The target is a predicted ATPase from Flavobacteriaceae.

Target sequence: MNHKKIVITGGPSTGKTSVIQQLEQQGFHCMEEVVRKMTADKLFEEDSEAFATNPIISVSDPLQFNLNLLEQRIAQYRSAAESKEKIVFFDRGVPDIMGYMQCFGQPYGELFERAGKEIRYDLVFLMPPWQEIHTVDTERFENFEESIQIDACLAKVYRNFGYDPVSVPKIGVADRVDFILDWINKI

Starting binder: EEEEEEEEEEEEELEELEELLEYYEDEFLFYYFKVSSGGASEEAIEIFKEVLQIFIFVQYLYYLNR

Predicted complex (target, then binder):
């Protein structure tokens, strides 16, 4: 039985959320974003005013946070590999960690490199940044050039780990989902 | 009838909250790596603190309402 493990990735201003939500609405199994789980576990297990008023404590040790993120994405991958579903979508993958690290000049060690080589997704979709999404989101703090840089870093890191990321066209949400599903059916 | 309409409103509110959560999740990831790389400006550090507070607040609301 051969199921497919599909990464959907992208930086800010890409509309990735809408695509994931529509895939879920169509009944596909989508693994949740790992960062959300990590912070939720701290919030409710340590449901104290100290965490709620000073949450920066949870990320004060970047080395440990990056290691925890890596461990959780590996666990997510292993959990999905045991699934009976024919297709499993991942909201980001292990290489996303290294892509962001490289983009901001952080080197990563052998543990990350080995994980990126050992974890094998079947297909990677890259959501490009949209100028229109960026400008409509008036609360967004980064400029659009930074969004373009993240897109390039994600493409590069996935290529370094042996993938050929498929750029999703800038079209409506339903059409993007169709594009993704049509591509998957070709393999 | 009135019960069905209330359930639809709650599902729509949760979907909107989830979209907001994912928006600030993306902002958190971007600024976390920008700041943790070192050499970040004071402005970037202040933005990161703001984004983190919003992300945690939205996440708190999401879990209270699911």
């Amino acid at each position: 039985m051969n199921h497919k493990k599909i990464v959907i990735t992208g930086g800010p201003s890409t509309g990735k959320t809408s695509v994931i939500q529509q895939l879920e609405q169509q009944g596909f199994h989508c693994m949740e974003e790992v960062v959300r789980k990590m912070t939720a576990d701290k919030l409710f297990e340590e449901d104290s005013e100290a965490f709620a008023t000073n949450p920066i404590i949870s990320v004060s040790d970047p080395l440990q946070f990056n290691l925890n993120l890596l461990e959780q994405r590996i666990a997510q991958y292993r959990s999905a590999a045991e699934s009976k579903e024919k297709i499993v979508f991942f909201d980001r993958g292990v290489p996303d960690i290294m892509g962001y690290m490289q983009c901001f000049g952080q080197p990563y060690g052998e543990l990350f490199e080995r994980a990126g080589k050992e974890i094998r997704y079947d297909l990677v979709f890259l959501m490009p940044p949209w100028q229109e999404i960026h400008t409509v989101d008036t609360e967004r703090f980064e400029n659009f050039e930074e969004s373009i840089q993240i897109d390039a870093c994600l493409a590069k890191v996935y290529r370094n780990f042996g993938y050929d990321p498929v750029s999703v066209p800038k079209i409506g949400v339903a059409d993007r989902v169709d594009f993704i599903l049509d591509w998957i059916n070709k393999i | 009838e009135e019960e069905e309409e209330e359930e639809e409103e709650e599902e729509e509110e949760l979907e909107e909250l989830e979209e907001l959560l994912e928006y600030y999740e993306d902002e958190f990831l971007f600024y976390y790596f920008k700041v943790s790389s070192g050499g970040a400006s004071e402005e970037a550090i202040e933005i990161f603190k703001e984004v983190l507070q919003i992300f945690i607040f939205v996440q708190y609301l999401y879990y209270l309402n699911r």

All structures and outcomes here were computed, not measured in an experiment.

The first trial put Q59→I in the binder's second helix, and predicted binding showed a gain over the starting design. The glutamine had hydrogen-bonded to target T39 and the backbone of R36. Isoleucine gave up those bonds but still rested against T39 and A40, suggesting that this helical patch favored a compact nonpolar side chain. This design became the incumbent.

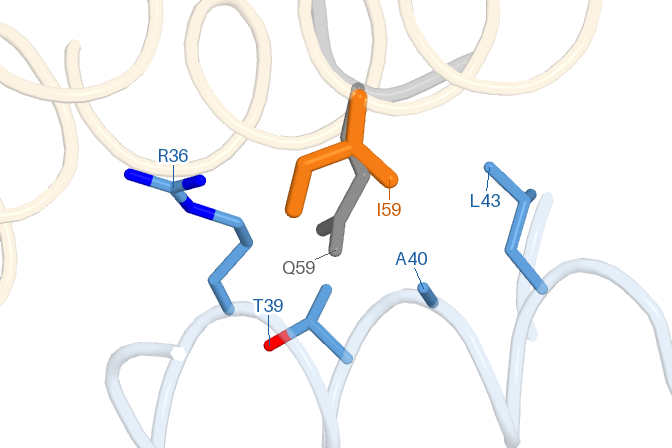
Q59→I beside target R36, T39, A40 and L43, with the old side chain in gray, the new one in orange and target residues in blue. Only one of the repeated predictions is pictured each time, with dashes for its possible hydrogen bonds; only those that persist from model to model count as bonds in the text.

The thing to know about S37→E + L52→F is that it weakened the predicted interaction. In the first helix, glutamate kept the serine's contact with target F104 but lost Q106. In the second, phenylalanine left target I56 for F51 and A52, while binder I56 lost its hold on target F51 and P55. The ring may have displaced its neighbor, though either edit could have caused the decline.

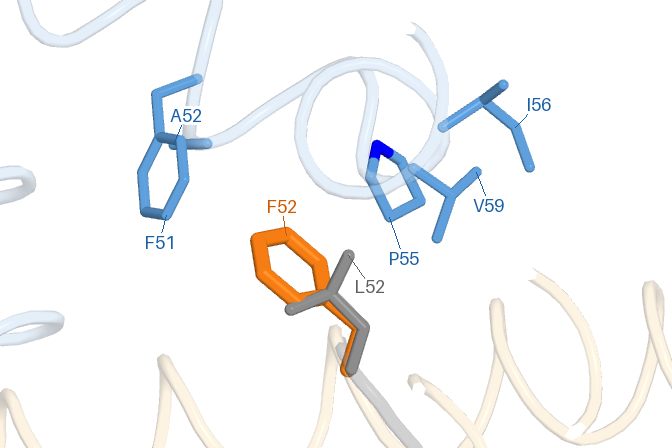
L52→F with target F51, A52, P55, I56 and V59.

With E15→F + Y31→W, both in the first helix, modelled binding held steady. Phenylalanine settled against target Q21, which the glutamate had only grazed. Tryptophan covered target loop residues F141 and E142 as tyrosine had, but without the hydrogen bonds to their backbone. Added nonpolar contact may have offset the lost bonds. A tie left the incumbent in place, here and throughout.

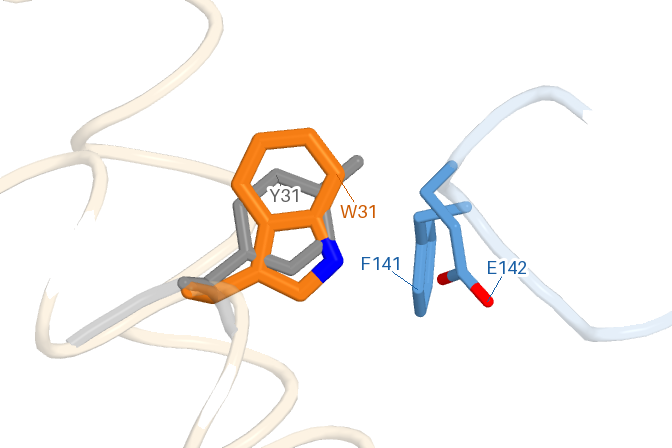
Y31→W with target F141 and E142.

What E27→M + L52→S produced was unaltered predicted binding. Binder E27 had been in a mixed position, salt-bridged to target R140 but close to the negative E142. Methionine removed both attraction and repulsion and lay against P12, F141 and E142. The small serine reached target P55 but no longer I56, so gains and losses may have cancelled.

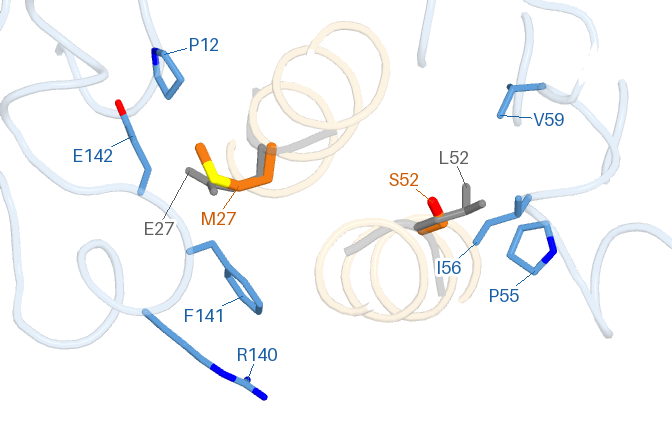
E27→M + L52→S with target P12, P55, I56, V59, R140, F141 and E142.

L52→Y + Y60→R came out level with the incumbent in computed binding. The new tyrosine traded target I56 for N54 and a hydrogen bond to the backbone of F51, while staying on P55. Farther along the second helix, arginine kept target L43 but lost F44. Position 52 could evidently hold an aromatic ring, so bulk alone was a poor explanation for the earlier decline.

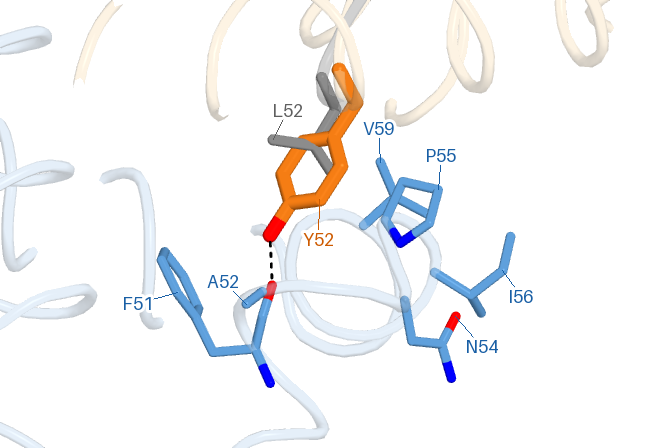
L52→Y with target F51, A52, N54, P55, I56 and V59.

Y23→R + F28→M left the predicted interaction where it was. Binder Y23 had lain along the target loop at D137, E139 and R140, hydrogen-bonding to its backbone, and arginine replaced this with a salt bridge to D137. Methionine retained only V35 from the phenylalanine's nonpolar patch of target V35, V59 and F65. New contacts elsewhere, including a salt bridge from binder D26 to target K16, may have compensated.

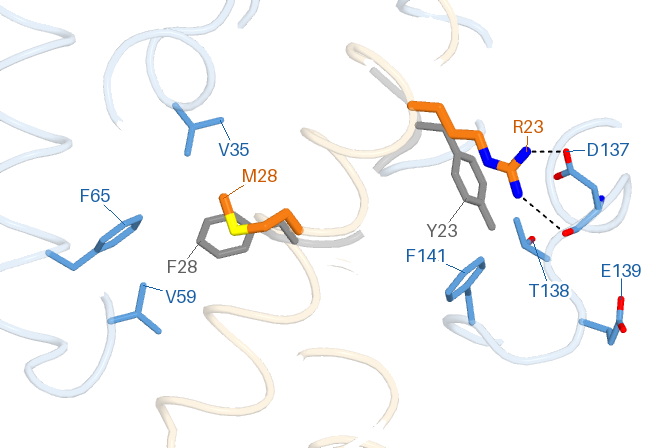
Y23→R + F28→M with target V35, V59, F65, D137, T138, E139 and F141.

The takeaway for L21→M + F55→V was that expected binding stayed flat. Methionine leaned on target R36 just as leucine had. In the second helix, the shorter valine lost the ring's contacts with target V35 and T39, although binder I56 now touched T39. The large side chain at position 55 seemed dispensable in this setting.

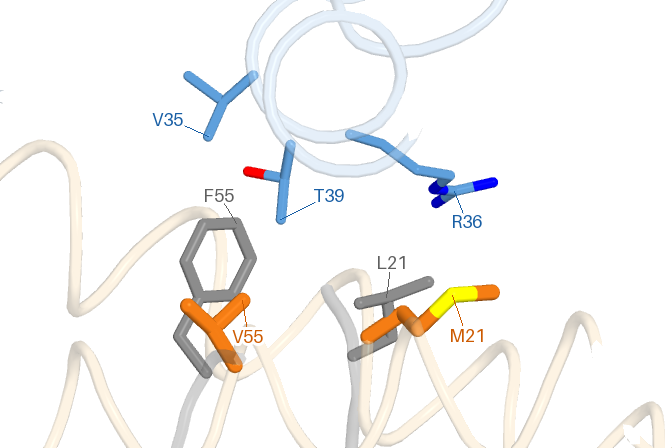
L21→M + F55→V with target V35, R36 and T39.

E22→I + D26→A gave weaker predicted binding. These first-helix acids had formed salt bridges, E22 with target R36 and D26 with target R92. Isoleucine exchanged its bridge and a hydrogen bond to T17 for nonpolar contact with T17 and I20, while alanine hardly reached R92. Lost charge pairing was a plausible cost, but the trial could not show which acid mattered. The incumbent stayed.

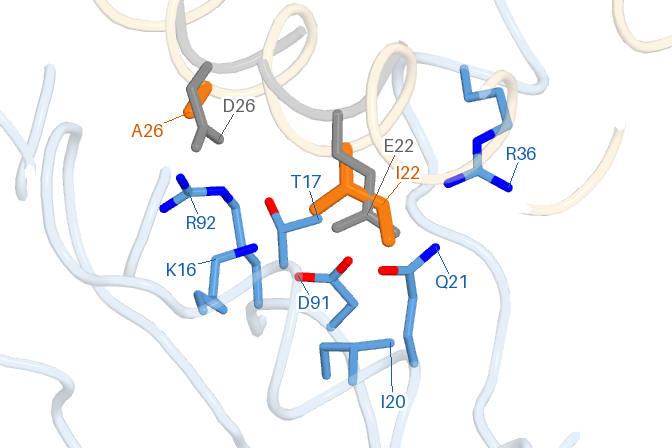
E22→I + D26→A with target K16, T17, I20, Q21, R36, D91 and R92.

For D26→R + F33→A, the result was a large predicted loss. The binder could no longer be placed reliably on the target, so the new contacts were unknown. Arginine put a positive charge where aspartate had paired with target R92, and alanine removed a ring that had nestled against target Y100, M101 and F104. Either repulsion or an emptied hydrophobic site could have been responsible.

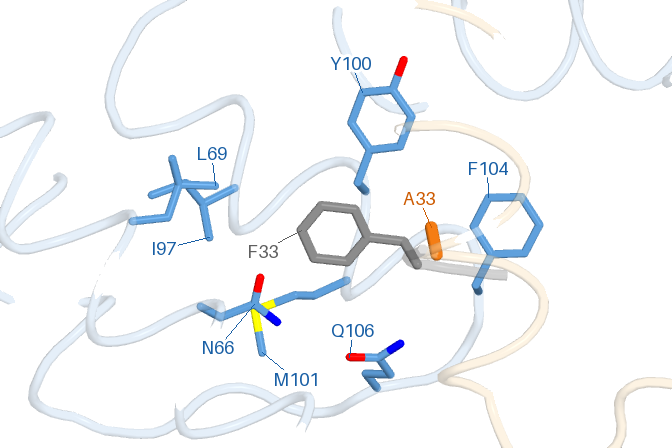
F33→A with target N66, L69, I97, Y100, M101, F104 and Q106.

F30→P + Y63→H sharply weakened the modelled interaction. Binder F30 had spanned target F104, E142, E146 and I150, whereas proline touched only Y100. Proline also lacks the backbone NH that a mid-helix residue needs. Near the end of the second helix, histidine kept target F44 but lost the tyrosine's contacts with R36 and A40 and its hydrogen bond to E32. Both edits could have contributed.

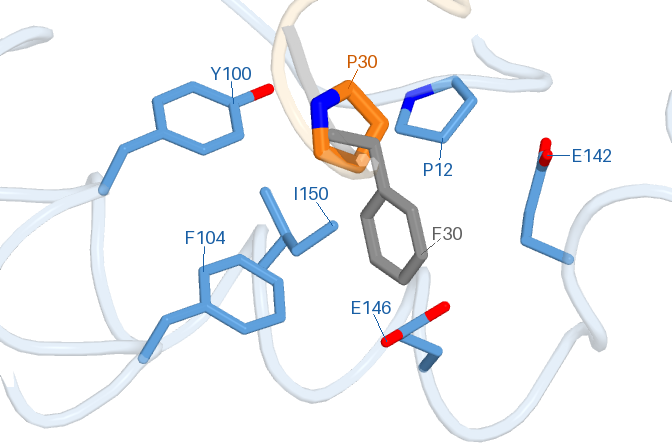
F30→P with target P12, Y100, F104, E142, E146 and I150.

With L29→Y + S36→Y, predicted binding was essentially unchanged. Tyrosine 29 kept the leucine's contacts with target V35 and R92, reached Y100, and hydrogen-bonded to target E33 and R73. Tyrosine 36 stayed against target P62 and swapped a hydrogen bond to Q106 for one to the backbone of V59. The first helix had room for both rings, and the contacts did not explain why they brought no benefit.

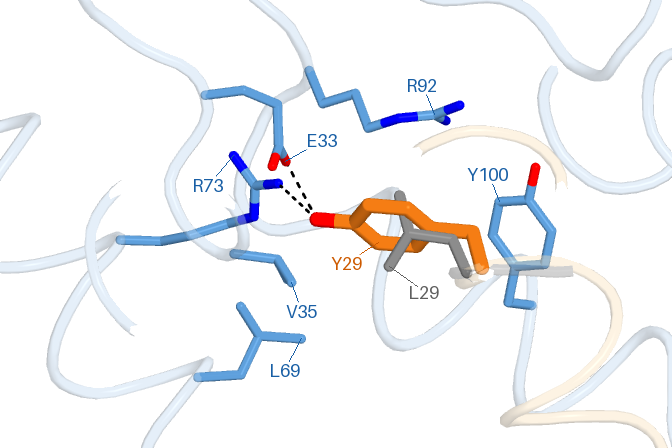
L29→Y with target E33, V35, L69, R73, R92 and Y100.

What F33→I + Y63→K produced was far weaker predicted binding, with no trustworthy model of the complex. Isoleucine, though hydrophobic, could hardly reproduce a flat ring's fit against target Y100, M101 and F104. Lysine placed a charge where tyrosine had covered target R36, A40 and F44. Every replacement of binder F33 or Y63 had now accompanied a large loss, although neither had been changed alone.

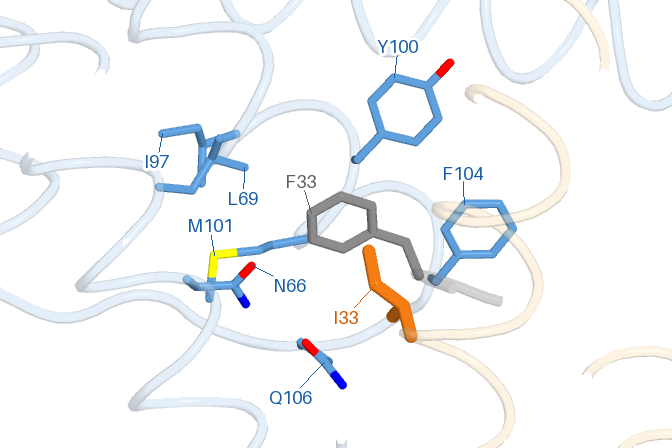
F33→I with target N66, L69, I97, Y100, M101, F104 and Q106.

E18→K + E22→M registered a gain over the incumbent in computed binding. Binder E18 had sat near the like-charged target E24, and lysine turned that repulsion into a salt bridge. Methionine gave up the bridge to target R36 and the hydrogen bond to T17, but removed an acid near D91 and spread across T17, I20 and Q21. Both edits were carried forward, with the credit undivided. Since E22 proved replaceable, the earlier E22→I + D26→A loss more likely arose from removing D26 or from isoleucine's branched shape.

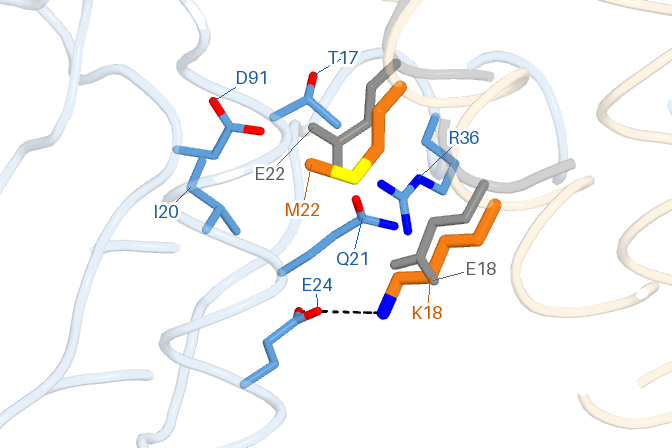
E18→K + E22→M with target T17, I20, Q21, E24, R36 and D91.

E27→L, tried alone, left the predicted interaction as it was. Leucine lay against target F141, shedding both the salt bridge to R140 and the repulsion from E142, while binder Y23 shifted along the same loop. As with methionine earlier, exchanging mixed electrostatics for nonpolar contact looked like an even trade.

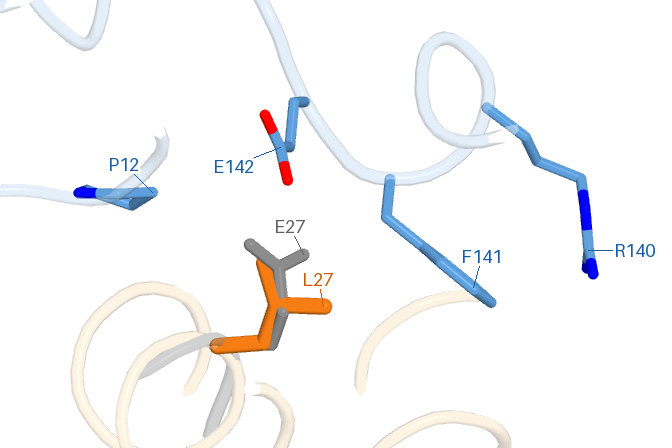
E27→L with target P12, R140, F141 and E142.

The takeaway for F48→L + E50→G, both in the second helix, was that modelled binding did not move. Leucine still touched target I56 but fell short of V59, and glycine lost the glutamate's contact with target F141. Neither lost contact appeared to contribute much.

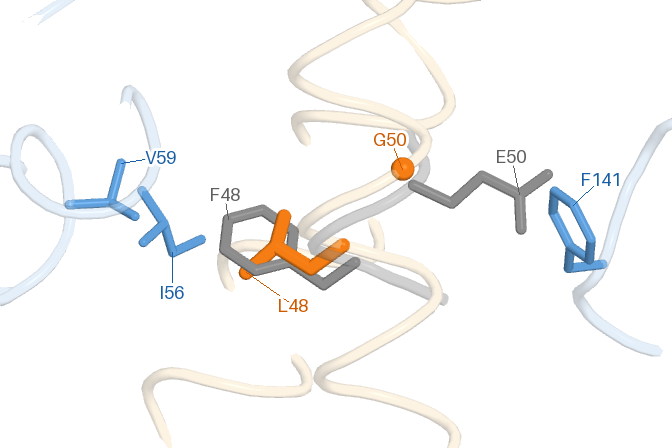
F48→L + E50→G with target I56, V59 and F141.

E15→L + L52→H likewise produced unaltered predicted binding. Leucine, like the glutamate before it, only brushed target Q21. Histidine kept target P55 and let go of I56. Serine, tyrosine and histidine had all now appeared at binder position 52 in tied designs, which suggested a permissive site.

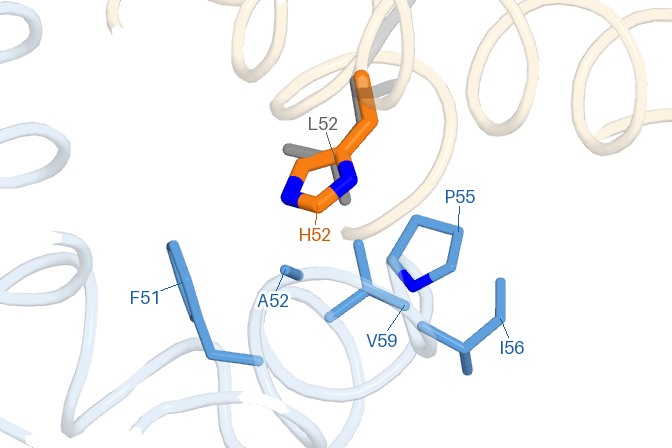
L52→H with target F51, A52, P55, I56 and V59.

For E19→G + Y23→D, the predicted result was a gain over the incumbent. Glycine lost most of the glutamate's contact with target Q21, while binder E15 now hydrogen-bonded to that residue's backbone. Aspartate abandoned the target loop at D137 and R140 and hydrogen-bonded to T17 instead, and binder D26 gained contact with target P12. Smaller side chains may have let the first helix settle more comfortably, though the contacts did not single out either edit. Both were kept.

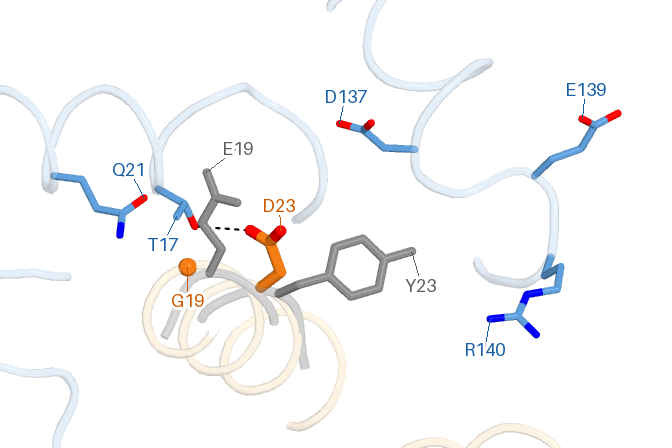
E19→G + Y23→D with target T17, Q21, D137, E139 and R140.

The best design overall combined E18→K + E19→G + E22→M + Y23→D + Q59→I. It was predicted to bind far better than the starting design, with a confidently modelled interface.

Final binder: EEEEEEEEEEEEELEELKGLLMDYEDEFLFYYFKVSSGGASEEAIEIFKEVLQIFIFVIYLYYLNR

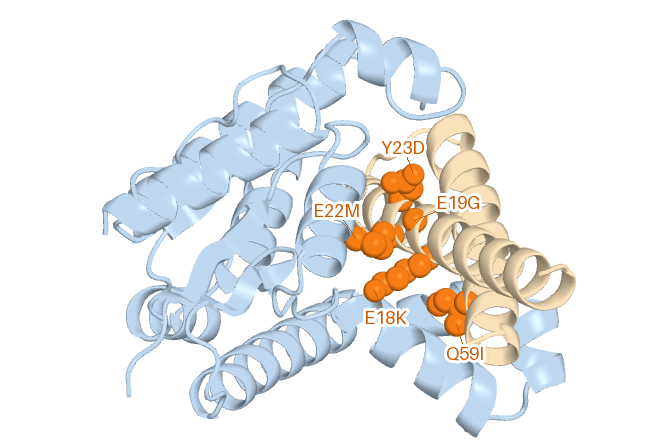
The whole final complex, with the target in pale blue, the binder in pale orange and side chains that differ from the start as orange spheres.

Taken together, the predictions favored an aromatic core on the binder's first helix, with F30 against target F104 and I150, and F33 against target L69, I97, Y100, M101 and F104. On the second helix they favored Y63 over target A40 and F44, and isoleucine at 59 over T39 and A40. Only the isoleucine's benefit was shown by a single edit, so the importance of those rings remained an inference from pairs.

Around that core, the predictions favored an acid at binder position 26 facing target K16 and R92, a positive charge at 18 facing E24, and methionine at 22 along T17, I20 and Q21. Glycine at 19 worked together with an aspartate at 23 that hydrogen-bonded to target T17. Binder positions 27 and 52 accepted varied side chains, and simply adding rings or contacts did not assure a gain. The changes to avoid, on these predictions, were proline in the middle of the first helix, removing or reversing the charge at 26, and replacing the rings at 30, 33 or 63.